User: The target is a bacteriocin immunity protein from Leuconostoc: MKKEKNNFAELLQHLSLNDEEQVFVNIAIHQLIDEKEREDLVIRSLIGNFRPLALQQKLSPQGLQFFTELVKPNFKDDISLWLPFWLGTIH

The starting design is an 85-residue minibinder: SMGEIKGKLAIQKSLIDEIKGLLKELKDKKGKDDEAYVIIKATHDSLKGWYKRLKKMKNGPIDEMNEAIDLLIILRNKTKRAIAQ

Modelled complex:
């Protein structure tokens, strides 16, 4: 019996977001967990959904921080480095 | 062009420095443990790190520089709003 952690899905489940942000994140969680979509495609979709909110100043502070990391070329490679911060545990 | 790259880096540096000043004001008003301060500070550090990486690239990608500038402008506005609250 083996349990695999999806660091990206786990991150998404712990973000403290406003209603507009949460709609897009819930879609992404469904894509990752239920539809088992590739992470890079889910990331691209989230970027496309969050960018209008960023331009309209509608992102929460945590949403803006998340979006800032999401758009970097190495986001997927670096997710484990900042995951503990987003889980609300600071060591 | 090299002139365009230098210009984009200068804009990033200027915004990074301006936000640093705004963060000091936010910290003084709300304290170093304030949730908005902690998050904005972390985002500023992340964008500073990105700037440093872009600065070291021989032919830095203009698209990444433009994205970083857009995010810095958004962060500056967010920081100003946090100070005003």
């Amino acid at each position: 019996m083996k349990k695999e952690k999806n660091n990206f899905a786990e991150l998404l489940q712990h973000l403290s977001l406003n209603d507009e942000e949460q709609v897009f994140v819930n879609i992404a969680i469904h894509q990752l967990i239920d539809e088992k979509e590739r992470e890079d495609l889910v990331i691209r979709s989230l970027i496309g959904n969050f960018r209008p909110l960023a331009l309209q100043q509608k992102l929460s502070p945590q949403g803006l921080q998340f979006f800032t990391e999401l758009v970097k070329p190495n986001f997927k490679d670096d997710i484990s480095l900042w995951l503990p911060f987003w889980l609300g545990t600071i060591h | 062009s090299m002139g365009e790259i230098k210009g984009k880096l200068a804009i990033q540096k200027s915004l990074i420095d301006e936000i640093k000043g705004l963060l000091k004001e936010l910290k003084d008003k709300k304290g170093k443990d304030d949730e908005a301060y902690v998050i904005i500070k972390a985002t500023h550090d992340s964008l500073k790190g990105w700037y440093k990486r872009l600065k070291k690239m021989k032919n830095g990608p203009i698209d990444e520089m433009n994205e970083a500038i857009d995010l810095l402008i958004i962060l500056r506005n967010k920081t100003k709003r946090a100070i005003a609250q």

Where do they meet?

Expert: Binder helices 2 and 3 lie against a mostly helical target surface, running roughly from Arg51 to Pro73. All contacts and outcomes here are computed from predicted structures, not measured. Each step is compared with the reference, the best design so far.

User: What does p.Arg81Lys do in binder helix 3?

Expert: Predicted affinity is about the same, so the start remains the reference. Either side chain only grazes target Gln57, and the charge is preserved.

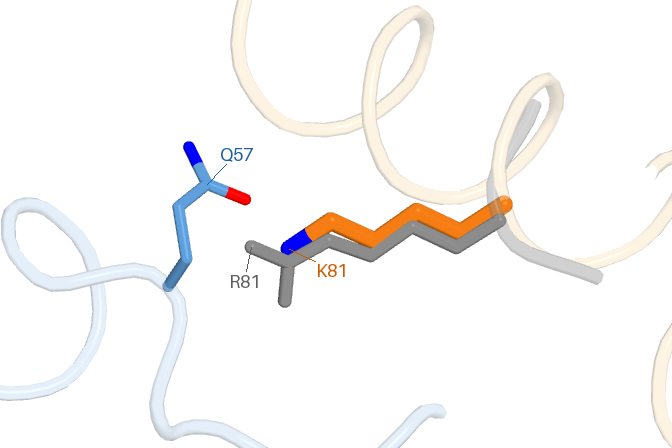
The p.Arg81Lys replacement near target Gln57, with the old side chain gray, the new one orange and target residues blue. The close-ups each come from a single predicted structure, whose polar contacts are dashed; the text goes by what most predictions agree on, which may be fewer bonds.

User: And p.Ala42His, in helix 2?

Expert: The predicted effect is neutral. Histidine keeps alanine's contact with target Phe85 and adds a hydrogen bond to Gln65, but an extra bond need not bring a net gain.

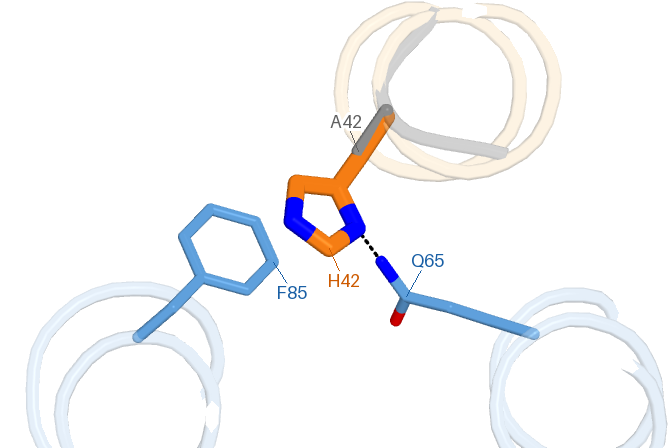
Replacement p.Ala42His with target Gln65 and Phe85.

User: What about p.Ile74Phe in helix 3?

Expert: Predicted affinity is far lower. Isoleucine rests against target Ala54 and Leu64, whereas the variant cannot be placed reliably. The ring may be too bulky here.

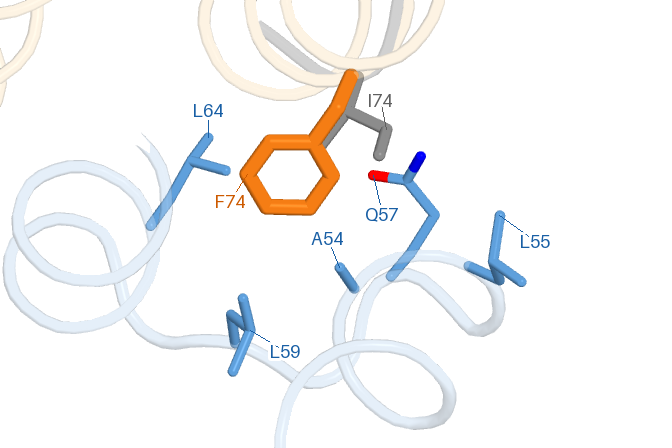
Replacement p.Ile74Phe, overlaid on the reference, with target Ala54, Leu55 and Leu64.

User: How does p.Arg53Asp fare in helix 2?

Expert: It leaves predicted affinity essentially unchanged. Arginine sits near the likewise positive target Lys72. Aspartate removes that pairing but finds no lasting partner of its own.

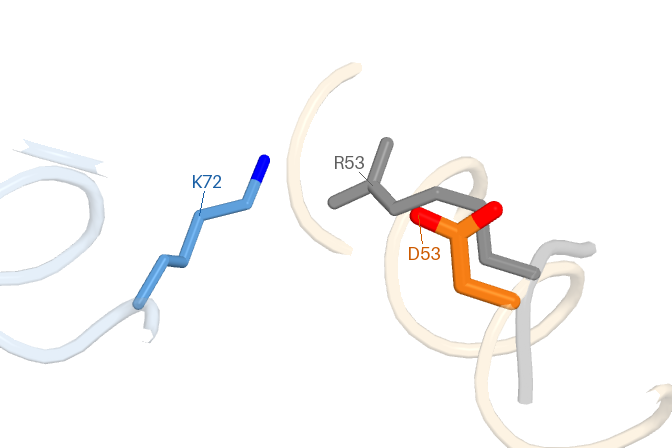
Replacement p.Arg53Asp with target Lys72.

User: What happens with p.Lys78Tyr in helix 3?

Expert: Predicted affinity is higher, and this becomes the reference. Lysine touches target Leu64 and hydrogen-bonds to the Leu59 backbone. Tyrosine does both, adds a bond to the Lys58 backbone and lies against Gln57 and Leu59. A ring tipped with a hydroxyl seems to suit this target loop, although binder Thr43 loses contact with target Gln65.

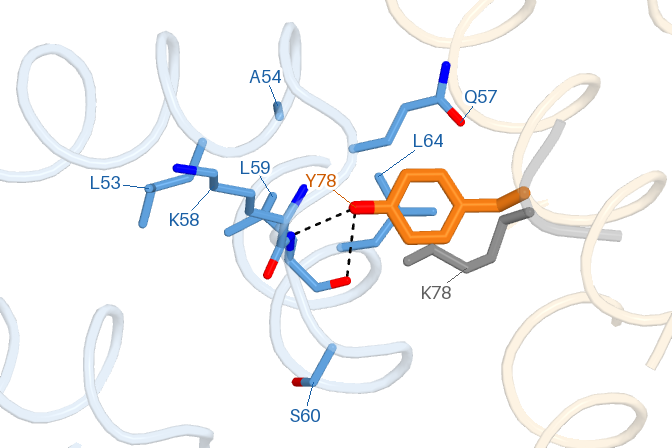
Replacement p.Lys78Tyr with target Gln57, Lys58, Leu59 and Leu64.

User: With binder Tyr78 in place, what does p.Glu67Met do on the same helix?

Expert: The predicted effect is negative. Methionine still touches target Val71 but gives up glutamate's salt bridge to Arg51. Binder Asp70 pairs with that arginine instead, apparently without making up the loss.

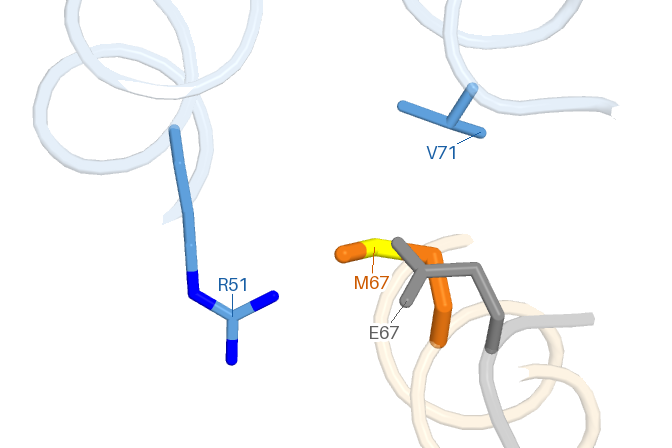
Replacement p.Glu67Met with target Arg51 and Val71.

User: And p.Val38Leu in helix 2?

Expert: By the model, binding is about as likely as before. Neither residue engages the target consistently, which probably explains the indifference.

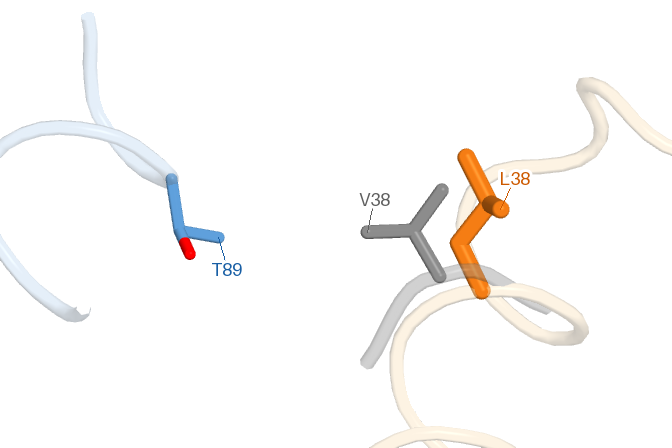
Replacement p.Val38Leu with target Thr89.

User: What does p.Glu64Leu do in helix 3?

Expert: It lowers predicted affinity. Both side chains meet target Pro73, and binder Ala42 gains contact with target Phe85, so the contacts do not explain the drop.

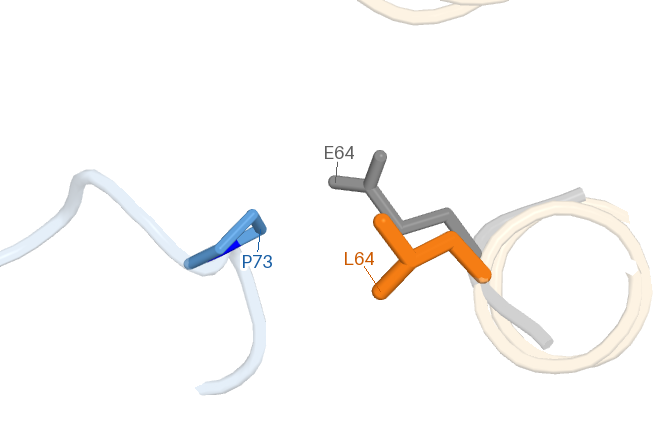
Replacement p.Glu64Leu with target Pro73.

User: How about an aromatic there, p.Glu64Phe?

Expert: Predicted affinity is again lower than the reference's. Phenylalanine also keeps the contact with target Pro73. The two results suggest that this position prefers a polar or charged residue to a hydrophobic one.

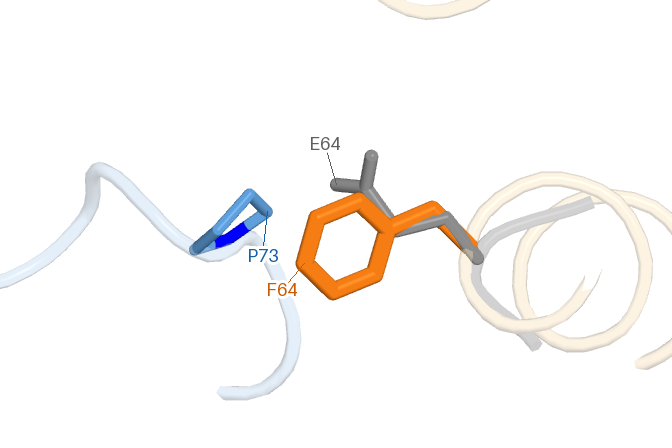
Replacement p.Glu64Phe with target Pro73.

User: What follows from p.Thr43Lys in helix 2?

Expert: The design is far less likely to bind, by the model. Threonine sits against target Thr68, while lysine yields no dependable arrangement of the complex. A long, charged chain may not fit so close to the target helix.

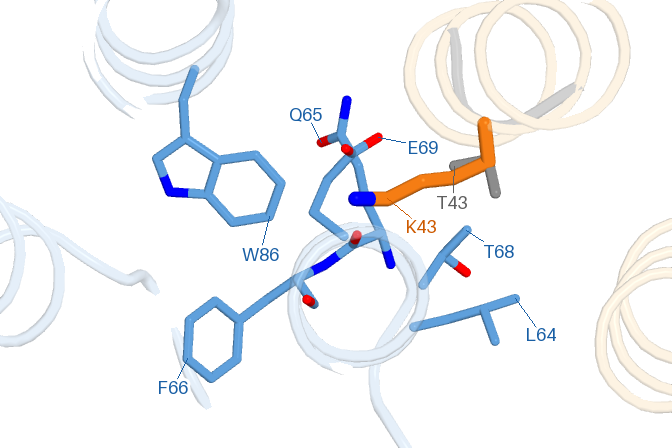
Replacement p.Thr43Lys, overlaid on the reference, with target Gln65, Thr68 and Glu69.

User: One turn along, what about p.Leu47Phe?

Expert: Its predicted effect is negative. Phenylalanine touches target Thr68 as leucine does. Binder Ala42 gains target Phe85, but binder Trp50 loses target Pro73, so the ring may disturb neighbouring packing.

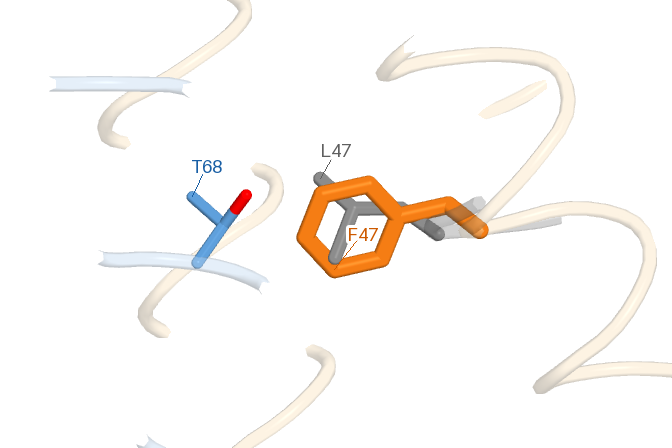
Replacement p.Leu47Phe with target Thr68.

User: And p.Leu47Tyr?

Expert: Predicted affinity is much lower, and no trustworthy placement shows whether the contact with target Thr68 survives. Both aromatics may crowd leucine's space, with tyrosine perhaps also burying an unpaired hydroxyl.

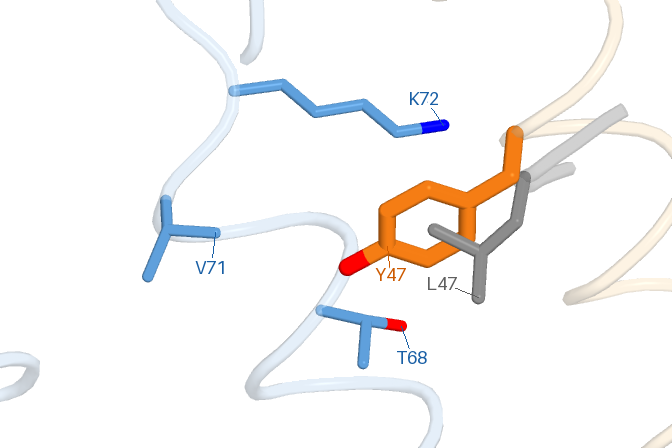
Replacement p.Leu47Tyr with target Thr68, Val71 and Lys72.

User: Back in helix 3, what does p.Ile74Leu do?

Expert: Predicted affinity hardly moves, so isoleucine stays. Leucine keeps the contact with target Ala54, though a backbone hydrogen bond between binder Ser46 and target Lys72 disappears. Given the phenylalanine result, size seems to matter more here than branching.

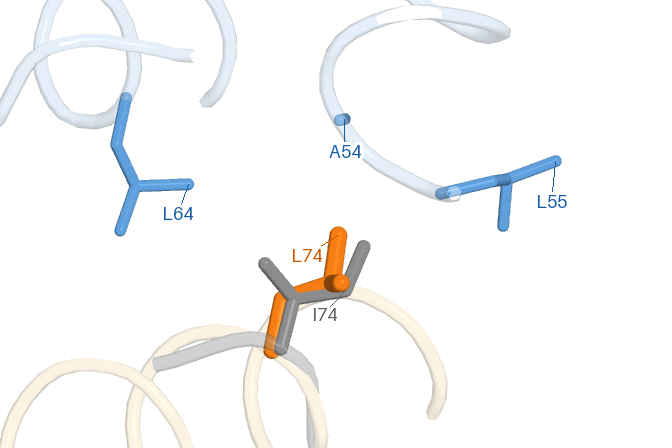
Replacement p.Ile74Leu with target Ala54, Leu55 and Leu64.

User: How does nearby p.Leu71Lys fare?

Expert: The predicted effect is strongly negative. Leucine nestles against target Phe67, Thr68 and Val71, while the lysine variant has no clear binding geometry. Burying a charge on this largely nonpolar patch is probably costly.

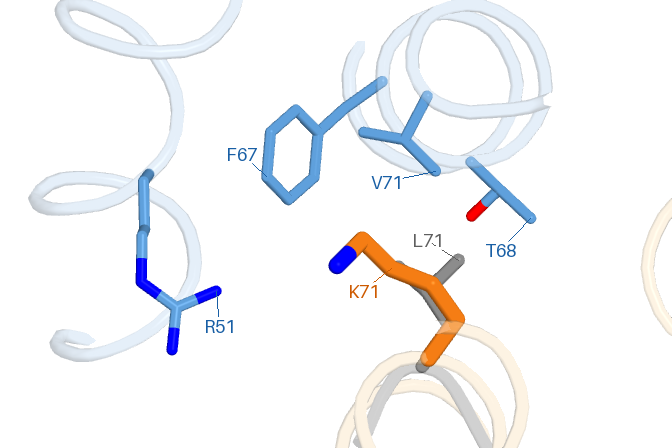
Replacement p.Leu71Lys with target Arg51, Phe67, Thr68 and Val71.

User: What about p.Trp50Phe in helix 2?

Expert: Binding becomes less likely, by the model. Tryptophan spans target Val71, Lys72 and Pro73, and the smaller ring misses Val71. Binder Ser46 also loses its backbone bond with target Lys72, while binder Arg53 gains a hydrogen bond to target Asn74. Tryptophan's breadth appears useful.

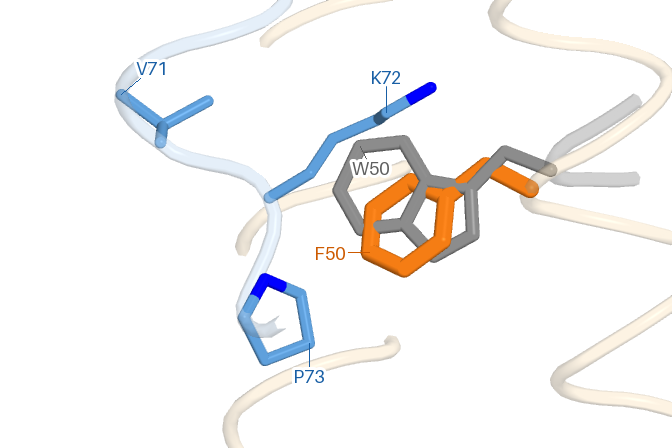
Replacement p.Trp50Phe with target Val71, Lys72 and Pro73.

User: And p.Glu67Ile in helix 3?

Expert: Predicted affinity is lower. Like methionine, isoleucine retains target Val71 but cannot pair with Arg51, which points to the salt bridge as glutamate's advantage.

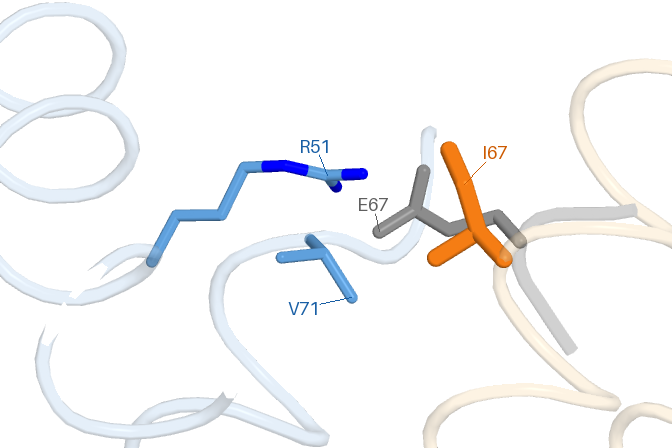
Replacement p.Glu67Ile with target Arg51 and Val71.

User: What does p.Ser46Gln do in helix 2?

Expert: It has a large negative predicted effect. Serine hydrogen-bonds to target Glu69 and Lys72, whereas the variant's position on the target is uncertain. Glutamine can form such bonds too, but may be too long for this spacing.

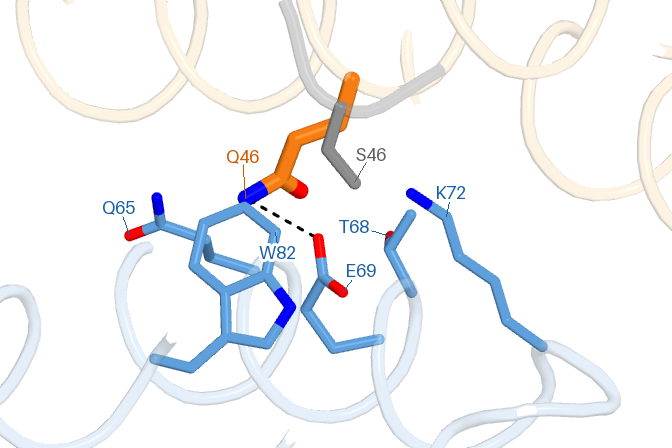
Replacement p.Ser46Gln with target Thr68, Glu69 and Lys72.

User: And p.Ile39His on that helix?

Expert: Predicted affinity is far higher, making this the new reference. Isoleucine touches target Pro61, Gln62 and Gln65. Histidine keeps the first two, hydrogen-bonds to Gln65 and reaches Ile90. A ring that both packs and bonds plausibly suits this partly polar surface.

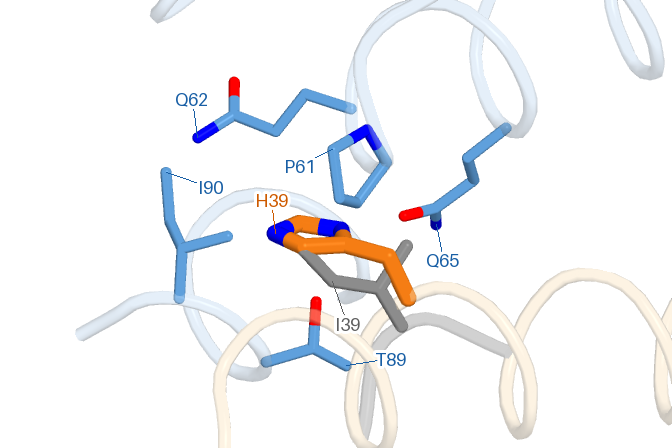
Replacement p.Ile39His with target Pro61, Gln62, Gln65 and Ile90.

User: With binder His39 and Tyr78 in place, what does p.Ile40Tyr do?

Expert: The predicted effect is positive, and the replacement is kept. Isoleucine has no stable target contact, while tyrosine reaches from helix 2 to target Pro61 and Leu64, probably widening the interface. Binder Glu35 also meets target Pro61, and binder Tyr78 gains hydrogen bonds to the backbone of target Leu53 and Ala54.

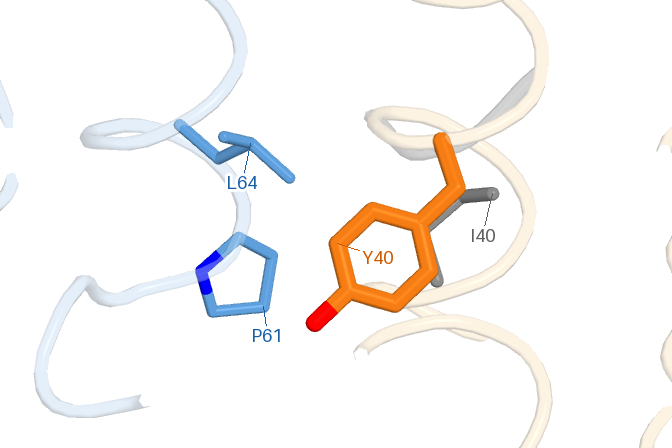
Replacement p.Ile40Tyr with target Pro61 and Leu64.

User: Which design is best overall?

Expert: It is p.Ile39His+p.Ile40Tyr+p.Lys78Tyr, with far higher predicted affinity than the start and a confidently modelled interface. Its sequence is: SMGEIKGKLAIQKSLIDEIKGLLKELKDKKGKDDEAYVHYKATHDSLKGWYKRLKKMKNGPIDEMNEAIDLLIILRNYTKRAIAQ

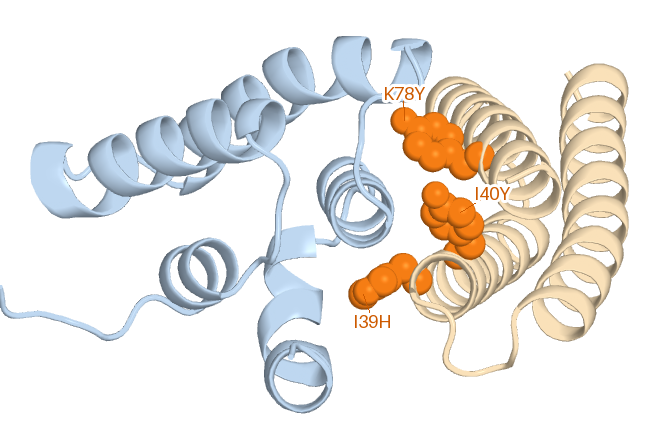
The whole final complex, with the target pale blue, the binder pale orange and side chains that differ from the start as orange spheres.

User: What does this target want from a binder?

Expert: The predictions favor polar rings at three binder positions: His39 bonding to target Gln65, Tyr40 covering target Pro61 and Leu64, and Tyr78 bonding to the target backbone at Leu53, Ala54, Lys58 and Leu59.

They also favor keeping the binder's small polar Thr43 and Ser46, aliphatic Leu47 and Leu71, and broad Trp50 against the target stretch from Phe67 to Pro73. Binder position 74 accepts isoleucine or leucine. Glutamate is preferred at binder position 67, opposite target Arg51, and for less clear reasons at position 64.

In the binder, the predictions argue against aromatics at 47 or 74, lysine at 43 or 71, glutamine at 46, a smaller ring at 50, and hydrophobic replacements at 64 or 67.